Reshaping a minibinder for the TipAS antibiotic-recognition domain

The starting design is a 77-residue minibinder that lays its second and fourth helices and a phenylalanine-rich tail against a largely helical target, a TipAS antibiotic-recognition domain-containing protein from Bacillales.

Target sequence: MTEQNMFKGLNKEQWQEQLNEQNEYLRENYQYEIPVDDINSEELDESARESQEFMGKMAFALKEGWGVDDERVKHLISDHINFINDHIMELDAKGFVESTWFFVNDEFHKNMLEEQQIGLSYYLYTASVHYAQ

Starting binder: SSKEKIIELIRSDNSSDNPEIFRYLIRRFISNGGFNKEFIEEVKSELTEDQFKRLKKIINKMIRLLFGFFFPFFPFQ

Backbone model:
């Protein structure tokens, strides 16, 4: 974990602006959009914060040369899946594999992860596959 | 098919989110480049109003999980 500041949060209007930009991308690339009127900014903040921490820890693990089957990597994934189940939706290990495969296939997510750490998109996918075994 | 499996899973459990349905939804989302009108209309015609509302909630949670938490750090260009 680096000394970098955690995500500081957004208010409801700021979240709606971000989600509306997401909806532009979703409409253009996936023919879909999500509702933005009834959102809880504190819940979104908490989820964004945890996701940032998780991705940061995975990027660190990759940079340090930890294998995709390392017990420390499995613990990072387990904690992240537990958070998702506690705060967002029911998700099993195989569902997480599918999520990481989506990140590899979606240009926005792939580019974002690769900018954070070279190789991160496939490291995340491969680690999730080992975790679900 | 993924559509038929999604319908089957939603029909079989009206009371809780089934993580198996997420797997088929995301596979279809990837392979079809989203959820076009034809898919939505076909699924809607095969489900009760309550089942369809539940499916839409699951899809919206899926999208929120996949997209919503990266935004503050990596704005779309």
């Amino acid at each position: 974990m680096t000394e970098q500041n955690m995500f500081k949060g957004l208010n409801k209007e700021q979240w709606q602006e971000q989600l509306n930009e997401q909806n532009e991308y979703l409409r253009e690339n996936y023919q879909y959009e999500i509702p933005v009127d009834d959102i809880n900014s504190e819940e979104l903040d908490e989820s964004a914060r945890e996701s940032q921490e998780f991705m940061g820890k995975m990027a660190f693990a990759l940079k340090e040369g930890w294998g995709v089957d390392d017990e420390r990597v499995k613990h990072l994934i387990s904690d992240h899946i537990n958070f998702i189940n506690d705060h967002i939706m029911e998700l099993d290990a195989k569902g997480f594999v599918e999520s990481t495969w989506f990140f590899v296939n979606d240009e926005f997510h792939k580019n974002m992860l690769e900018e954070q750490q070279i190789g991160l998109s496939y490291y995340l996918y491969t680690a999730s596959v080992h975790y679900a075994q | 098919s993924s559509k038929e499996k999604i319908i089957e899973l939603i029909r079989s459990d009206n009371s809780s989110d089934n993580p198996e349905i997420f797997r088929y939804l995301i596979r279809r989302f990837i392979s079809n480049g989203g959820f076009n009108k034809e898919f939505i209309e076909e699924v809607k015609s095969e489900l009760t109003e309550d089942q369809f509302k539940r499916l839409k909630k699951i899809i919206n949670k899926m999208i929120r999980l996949l997209f919503g938490f990266f935004f503050p750090f990596f704005p779309f260009q």

All structures here are predicted, and every binding outcome is computed from them rather than measured. Each step makes substitutions in the parent sequence, meaning the best binder so far.

In the binder's tail, Phe69 touches the target's Ser47, Ala48 and Ile88, and Phe74 touches its Met112. Would Phe69 to Ile with Phe74 to Tyr impair recognition? Yes, predicted recognition is impaired. Ile69 trades the target's Ala48 and Ile88 for Ser51, while Tyr74 adds target Phe108. The smaller isoleucine may fill its hydrophobic site less well.

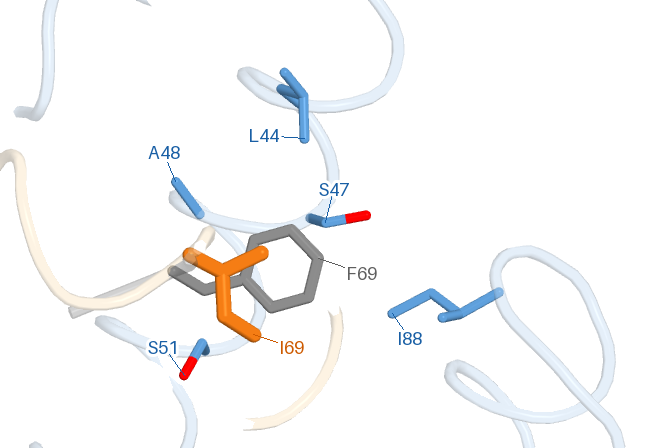
Phe69 to Ile near target Ser47, Ala48, Ser51 and Ile88, with the old side chain gray, the new one orange and target residues blue. These views use one predicted model apiece and draw its polar contacts as dashes; the text follows the consensus of the predictions, so the two can differ.

Arg23, on the second helix, forms a salt bridge with target Asp92. Leu66, on the fourth, rests against target Ser99, Phe102 and Phe103. Is Arg23 to Glu with Leu66 to Phe favourable or unfavourable? Strongly unfavourable, in the prediction. Phe66 keeps the same partners, but Glu23 puts a negative charge beside the target's Asp92, probably turning attraction into repulsion.

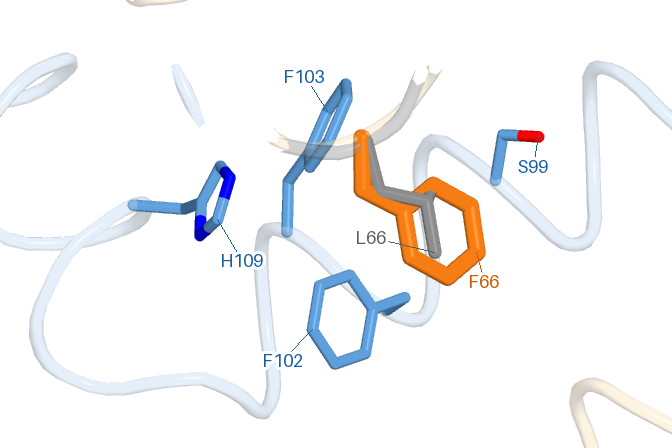
Leu66 to Phe beside target Ser99, Phe102, Phe103 and His109.

On the fourth helix, Lys61 touches target Met89, and Phe67 nestles among target Gln22, Tyr25, Leu26, Tyr30, Phe102 and His109. Does Lys61 to Met with Phe67 to Leu strengthen binding? No, modelled binding weakens. Met61 keeps its neighbour, but Leu67 reaches only the target's Gln22 and Leu26, suggesting that leucine cannot span this aromatic pocket.

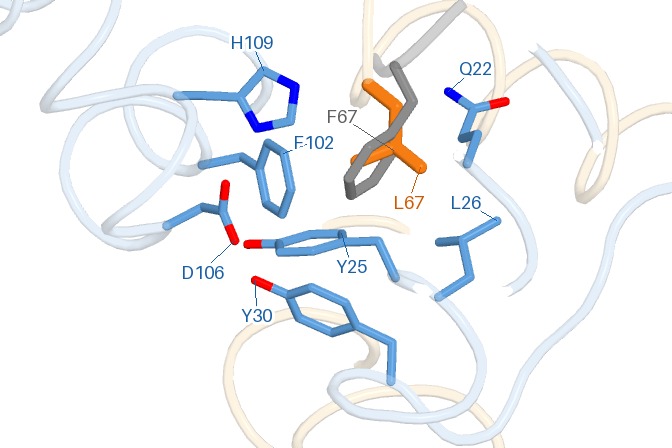
Phe67 to Leu among target Gln22, Tyr25, Leu26, Tyr30 and Phe102.

Ile26, on the second helix, meets target Glu98, Ser99 and Phe102. Arg64, on the fourth, grazes target Ile34, Pro35 and Ile39, and Phe74 lies against target Met112. Do Ile26 to Val, Arg64 to Leu and Phe74 to Tyr improve affinity? Yes, predicted affinity improves, and all three enter the parent sequence. On the target, Val26 keeps only Glu98, Tyr74 keeps Met112, and Leu64 settles against Ile34. Replacing a charge beside a hydrophobic patch plausibly helps, though no substitution is tested alone.

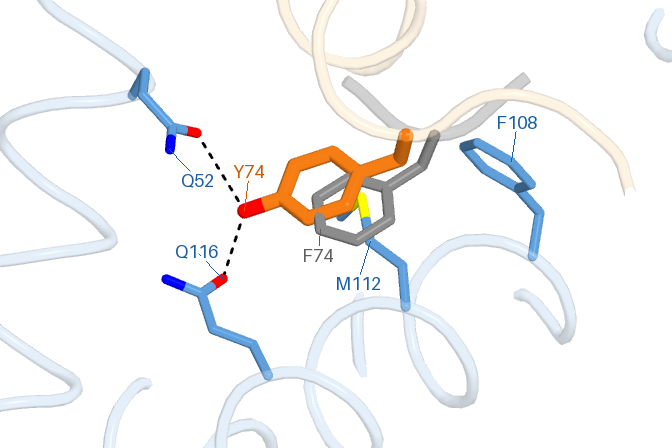
Phe74 to Tyr near target Phe108, Met112 and Gln116.

Asp17, on the second helix, sits against the like-charged target Glu90, loop residue Asn36 brushes target Gln31, and Phe67 fills its aromatic pocket. Would Asp17 to Ala, Asn36 to Leu and Phe67 to Ala impair recognition? Yes, severely, according to the prediction. Ala17 has no stable partner, Leu36 meets target Tyr32, and Ala67 holds only target Gln22. Emptying the pocket probably outweighs any relief of repulsion.

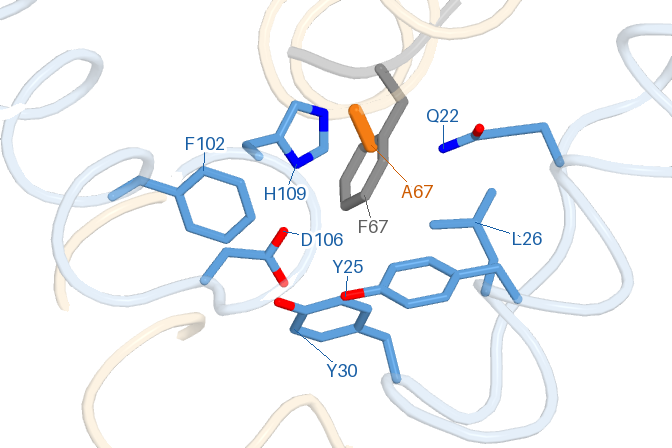
Phe67 to Ala among target Gln22, Tyr25, Tyr30 and Phe102.

Asn60, on the fourth helix, hydrogen-bonds to the target's Tyr32 and touches its Ile34, while Tyr74 meets its Met112. Is Asn60 to Leu with Tyr74 to Leu favourable or unfavourable? Neither; the computed effect looks neutral, and the parent sequence stays. Leu60 only skims the target, and Leu74 makes no lasting contact, so the old interactions may contribute little.

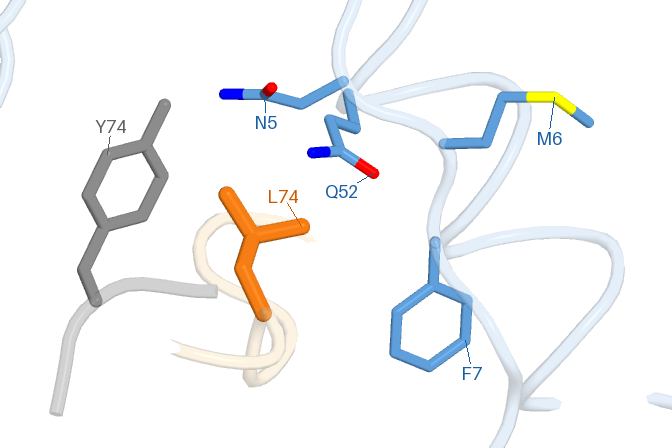
Tyr74 to Leu near target Met6, Phe7 and Gln52, with the old binder overlaid on the new pose.

The binder's Leu66 and Phe67 both touch target Phe102 and His109, amid other aromatic residues. Does Leu66 to Lys with Phe67 to Gln strengthen binding? No, predicted binding is far weaker. The binder cannot be placed reliably, so there are no contacts to read, but burying charged and polar groups here is likely costly.

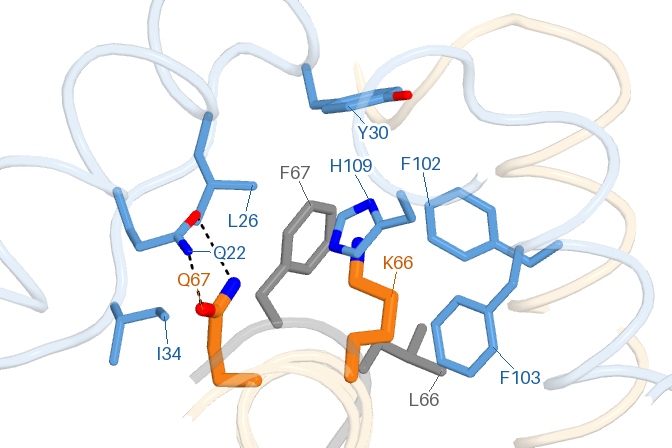
Leu66 to Lys and Phe67 to Gln with target Leu26, Tyr30, Phe102 and Phe103.

Asn36 lightly touches target Gln31, Ile59 on the fourth helix leans on target Tyr32, and the tail's Phe76 meets target Glu21 and Phe108. Do Asn36 to Leu, Ile59 to Asp and Phe76 to Tyr improve affinity? No, expected affinity drops sharply. Leu36 grazes target Tyr32, Asp59 hydrogen-bonds to it, and Tyr76 has no steady partner. Binder Phe35 also loses its backbone hydrogen bond to target Tyr30. The new bond may not repay the lost hydrophobic contact.

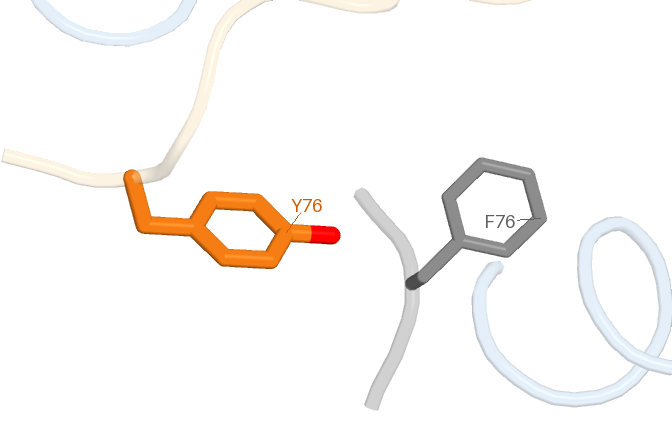
Phe76 to Tyr, with the old binder overlaid on the new pose and no target residue close enough to draw.

Ile63, on the fourth helix, contacts target Leu26, Tyr32 and Ile34. In the tail, Phe69 lies against target Leu44, Ser47, Ala48 and Ile88, and Phe73 against target Phe7, Ala48 and Gln52. Would Ile63 to Ala, Phe69 to Ile and Phe73 to Pro impair recognition? Yes, modelled recognition suffers. Ile69 keeps its partners and adds a backbone hydrogen bond to target Ser51, but Ala63 loses target Leu26 and Pro73 touches only target Gln18. The smaller side chains probably bury less surface.

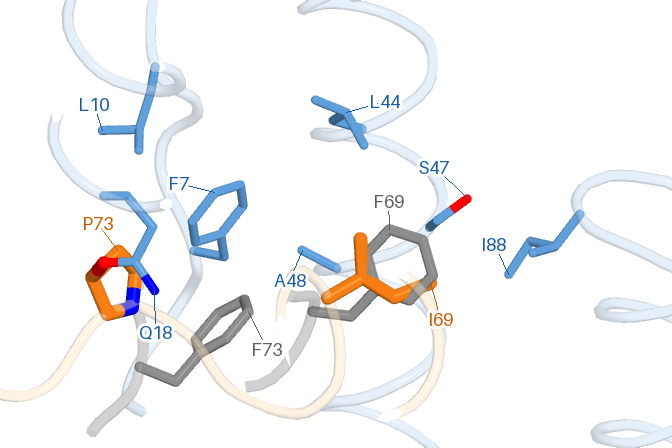
Phe69 to Ile and Phe73 to Pro near target Phe7, Gln18, Leu44 and Ala48.

Pro19, on the second helix, touches target Glu90 and Asp92, and Phe67 sits among the target's rings. Is Pro19 to Met with Phe67 to Tyr favourable or unfavourable? It is predicted to be strongly unfavourable. Met19 adds target Leu91, and Tyr67 keeps its neighbours while gaining a hydrogen bond to target Asp106. These contacts do not explain the loss, although burying a hydroxyl may carry a cost.

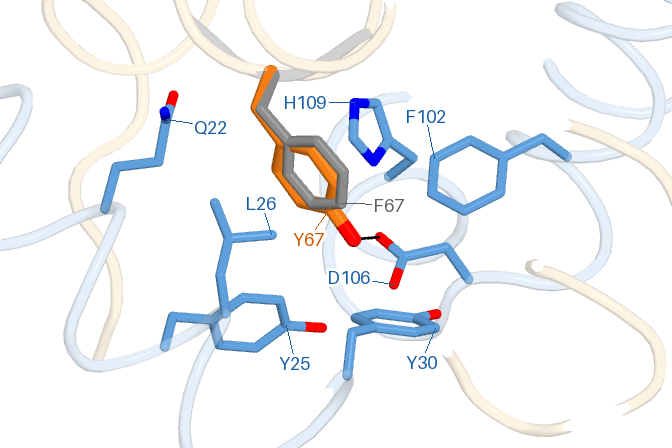
Phe67 to Tyr among target Tyr30, Phe102, Asp106 and His109.

Along the fourth helix, Met62 skims target Met89, Leu65 meets target Ile84, and Leu66 meets target Ser99, Phe102 and Phe103. Does changing Met62, Leu65 and Leu66 each to Val strengthen binding? No, computed binding weakens. Val62 and Val65 gain contact around target Met89, but Val66 loses target Phe103. Valine's short reach and poorer fit to helices could both contribute.

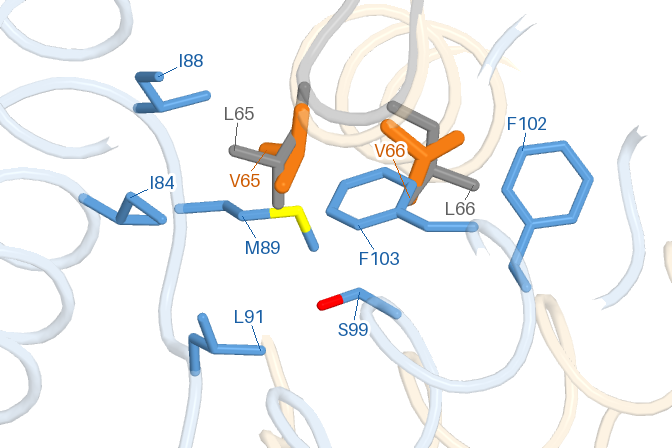
Leu65 to Val and Leu66 to Val near target Ile84, Ile88, Phe102 and Phe103.

Val26 touches target Glu98, Ile30 on the same helix touches target Trp101, Phe102 and Asn105, and Leu66 also meets that Phe102. Do Val26 to Asn, Ile30 to Trp and Leu66 to Phe improve affinity? No, predicted affinity falls steeply. The binder shifts, bringing all three new residues against target Tyr32. The larger rings may not fit the original arrangement.

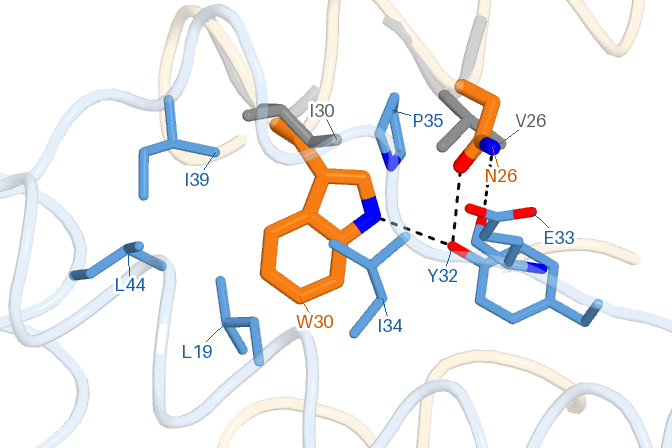
Val26 to Asn and Ile30 to Trp near target Tyr32, Ile34 and Pro35, with the old binder overlaid on the new pose.

Pro19 and Val26 face the target's acidic Glu90, Asp92 and Glu98, while Phe67 occupies the aromatic pocket. Would Pro19 to Lys, Val26 to Arg and Phe67 to Asn impair recognition? Yes, predicted recognition is greatly impaired. No dependable arrangement of the complex emerges. Perhaps complementary charges cannot make up for a small polar residue in the pocket.

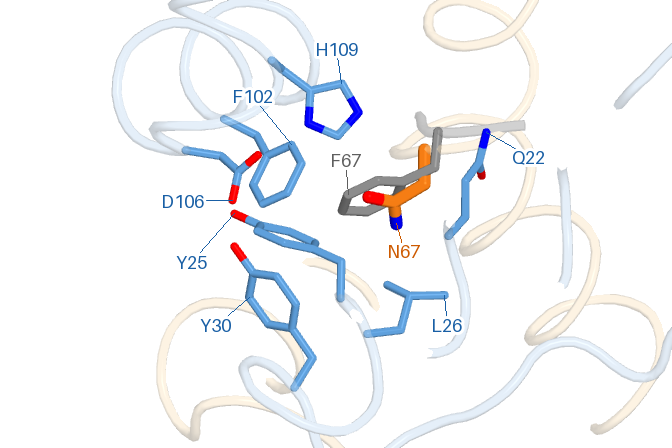
Phe67 to Asn with target Tyr25, Leu26, Tyr30 and Phe102.

Phe22, on the second helix, covers target Met89, Leu91 and Gly95. Asn60 bonds to target Tyr32, and Leu66 adjoins target Phe102 and Phe103. Are Phe22 to Leu, Asn60 to Ile and Leu66 to Phe together favourable or unfavourable? Strongly unfavourable, as modelled. Leu22 retains only target Gly95, Ile60 touches only target Pro35, and Phe66 keeps leucine's partners. Lost coverage at binder position 22 and crowding at 66 are both possible causes.

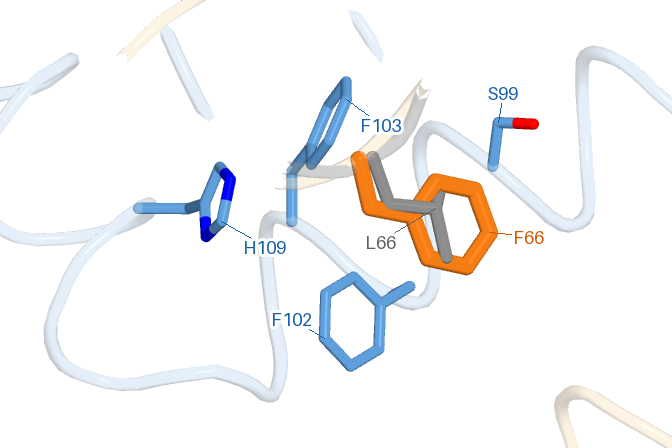
Leu66 to Phe against target Ser99, Phe102, Phe103 and His109.

Pro19 rests on target Glu90 and Asp92, and the tail's Phe70 contacts target Met55, Phe103, His109 and Met112. Does Pro19 to Tyr with Phe70 to Tyr strengthen binding? Yes, predicted binding strengthens, and both join the parent sequence. Tyr19 hydrogen-bonds to the target's Asn85 and adds its Leu91. Tyr70 hydrogen-bonds to target His80 while touching target Ser51, Met55 and Phe103. Each tyrosine pairs ring contact with a polar partner, so either or both may account for the gain.

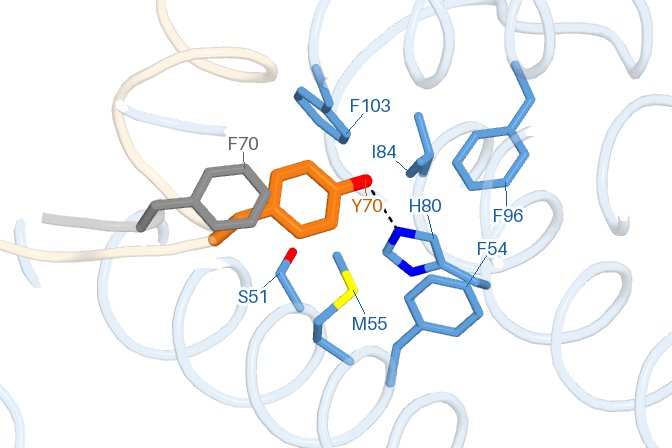
Phe70 to Tyr among target Ser51, Met55, His80 and Phe103.

Gly68, ending the fourth helix, brushes target Trp15. In the tail, Phe71 meets target Phe108, His109, Met112 and Leu113, and Pro72 meets target Phe7 and Gln52. Do Gly68 to Val, Phe71 to Pro and Pro72 to Ala improve affinity? No, expected affinity drops. Val68 reaches target Leu19 and Ala72 moves to target Trp15 and Ala48, but Pro71 keeps only target Phe108. Losing the ring and reshaping the backbone probably spoil the tail's fit.

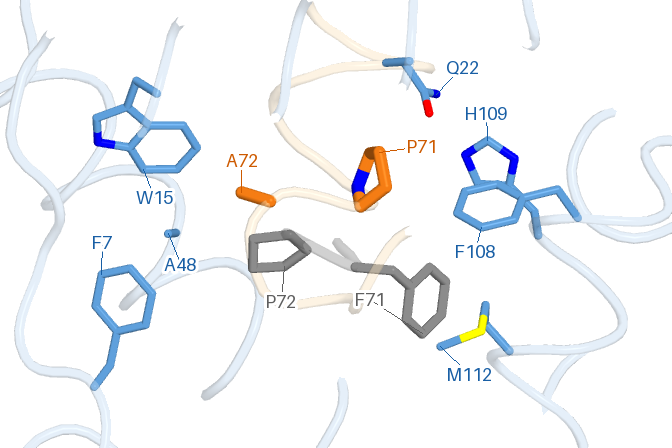
Phe71 to Pro and Pro72 to Ala near target Phe7, Trp15, Phe108 and Met112.

The best design carries Pro19 to Tyr, Ile26 to Val, Arg64 to Leu, Phe70 to Tyr and Phe74 to Tyr. It is predicted to bind better than the starting design, with a confidently modelled interface.

Final binder: SSKEKIIELIRSDNSSDNYEIFRYLVRRFISNGGFNKEFIEEVKSELTEDQFKRLKKIINKMILLLFGFYFPFYPFQ

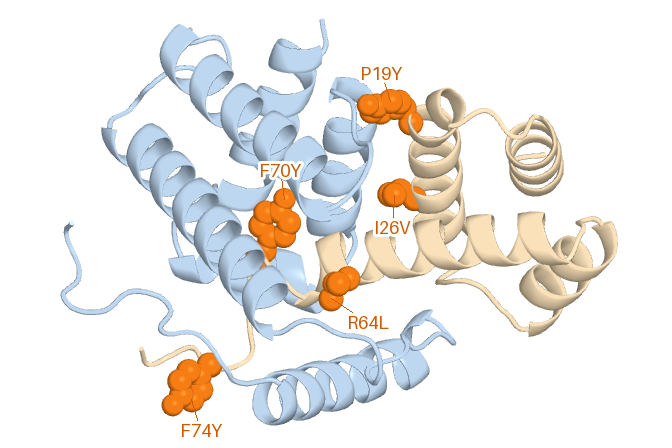
The whole final complex, with the target pale blue, the binder pale orange and side chains that differ from the start as orange spheres.

Because substitutions always come in groups, the lessons for individual positions are inferences. The predictions favour a closely fitted hydrophobic centre, with binder Leu66 and Phe67 against the aromatic cluster around target Phe102. Every step that alters either fares worse, whether the replacement is smaller, larger or more polar. Around that centre, they favour aliphatic side chains at binder positions 30, 59, 63 and 64, phenylalanines at 22, 69 and 71, and tyrosines at 19 and 70 that reach target Asn85 and His80. Binder Arg23 suits the acidic patch at target Asp92, while binder position 74 seems tolerant. The predictions argue against putting negative charge by that patch, shrinking well-seated rings, or trading hydrophobic fit for a hydrogen bond.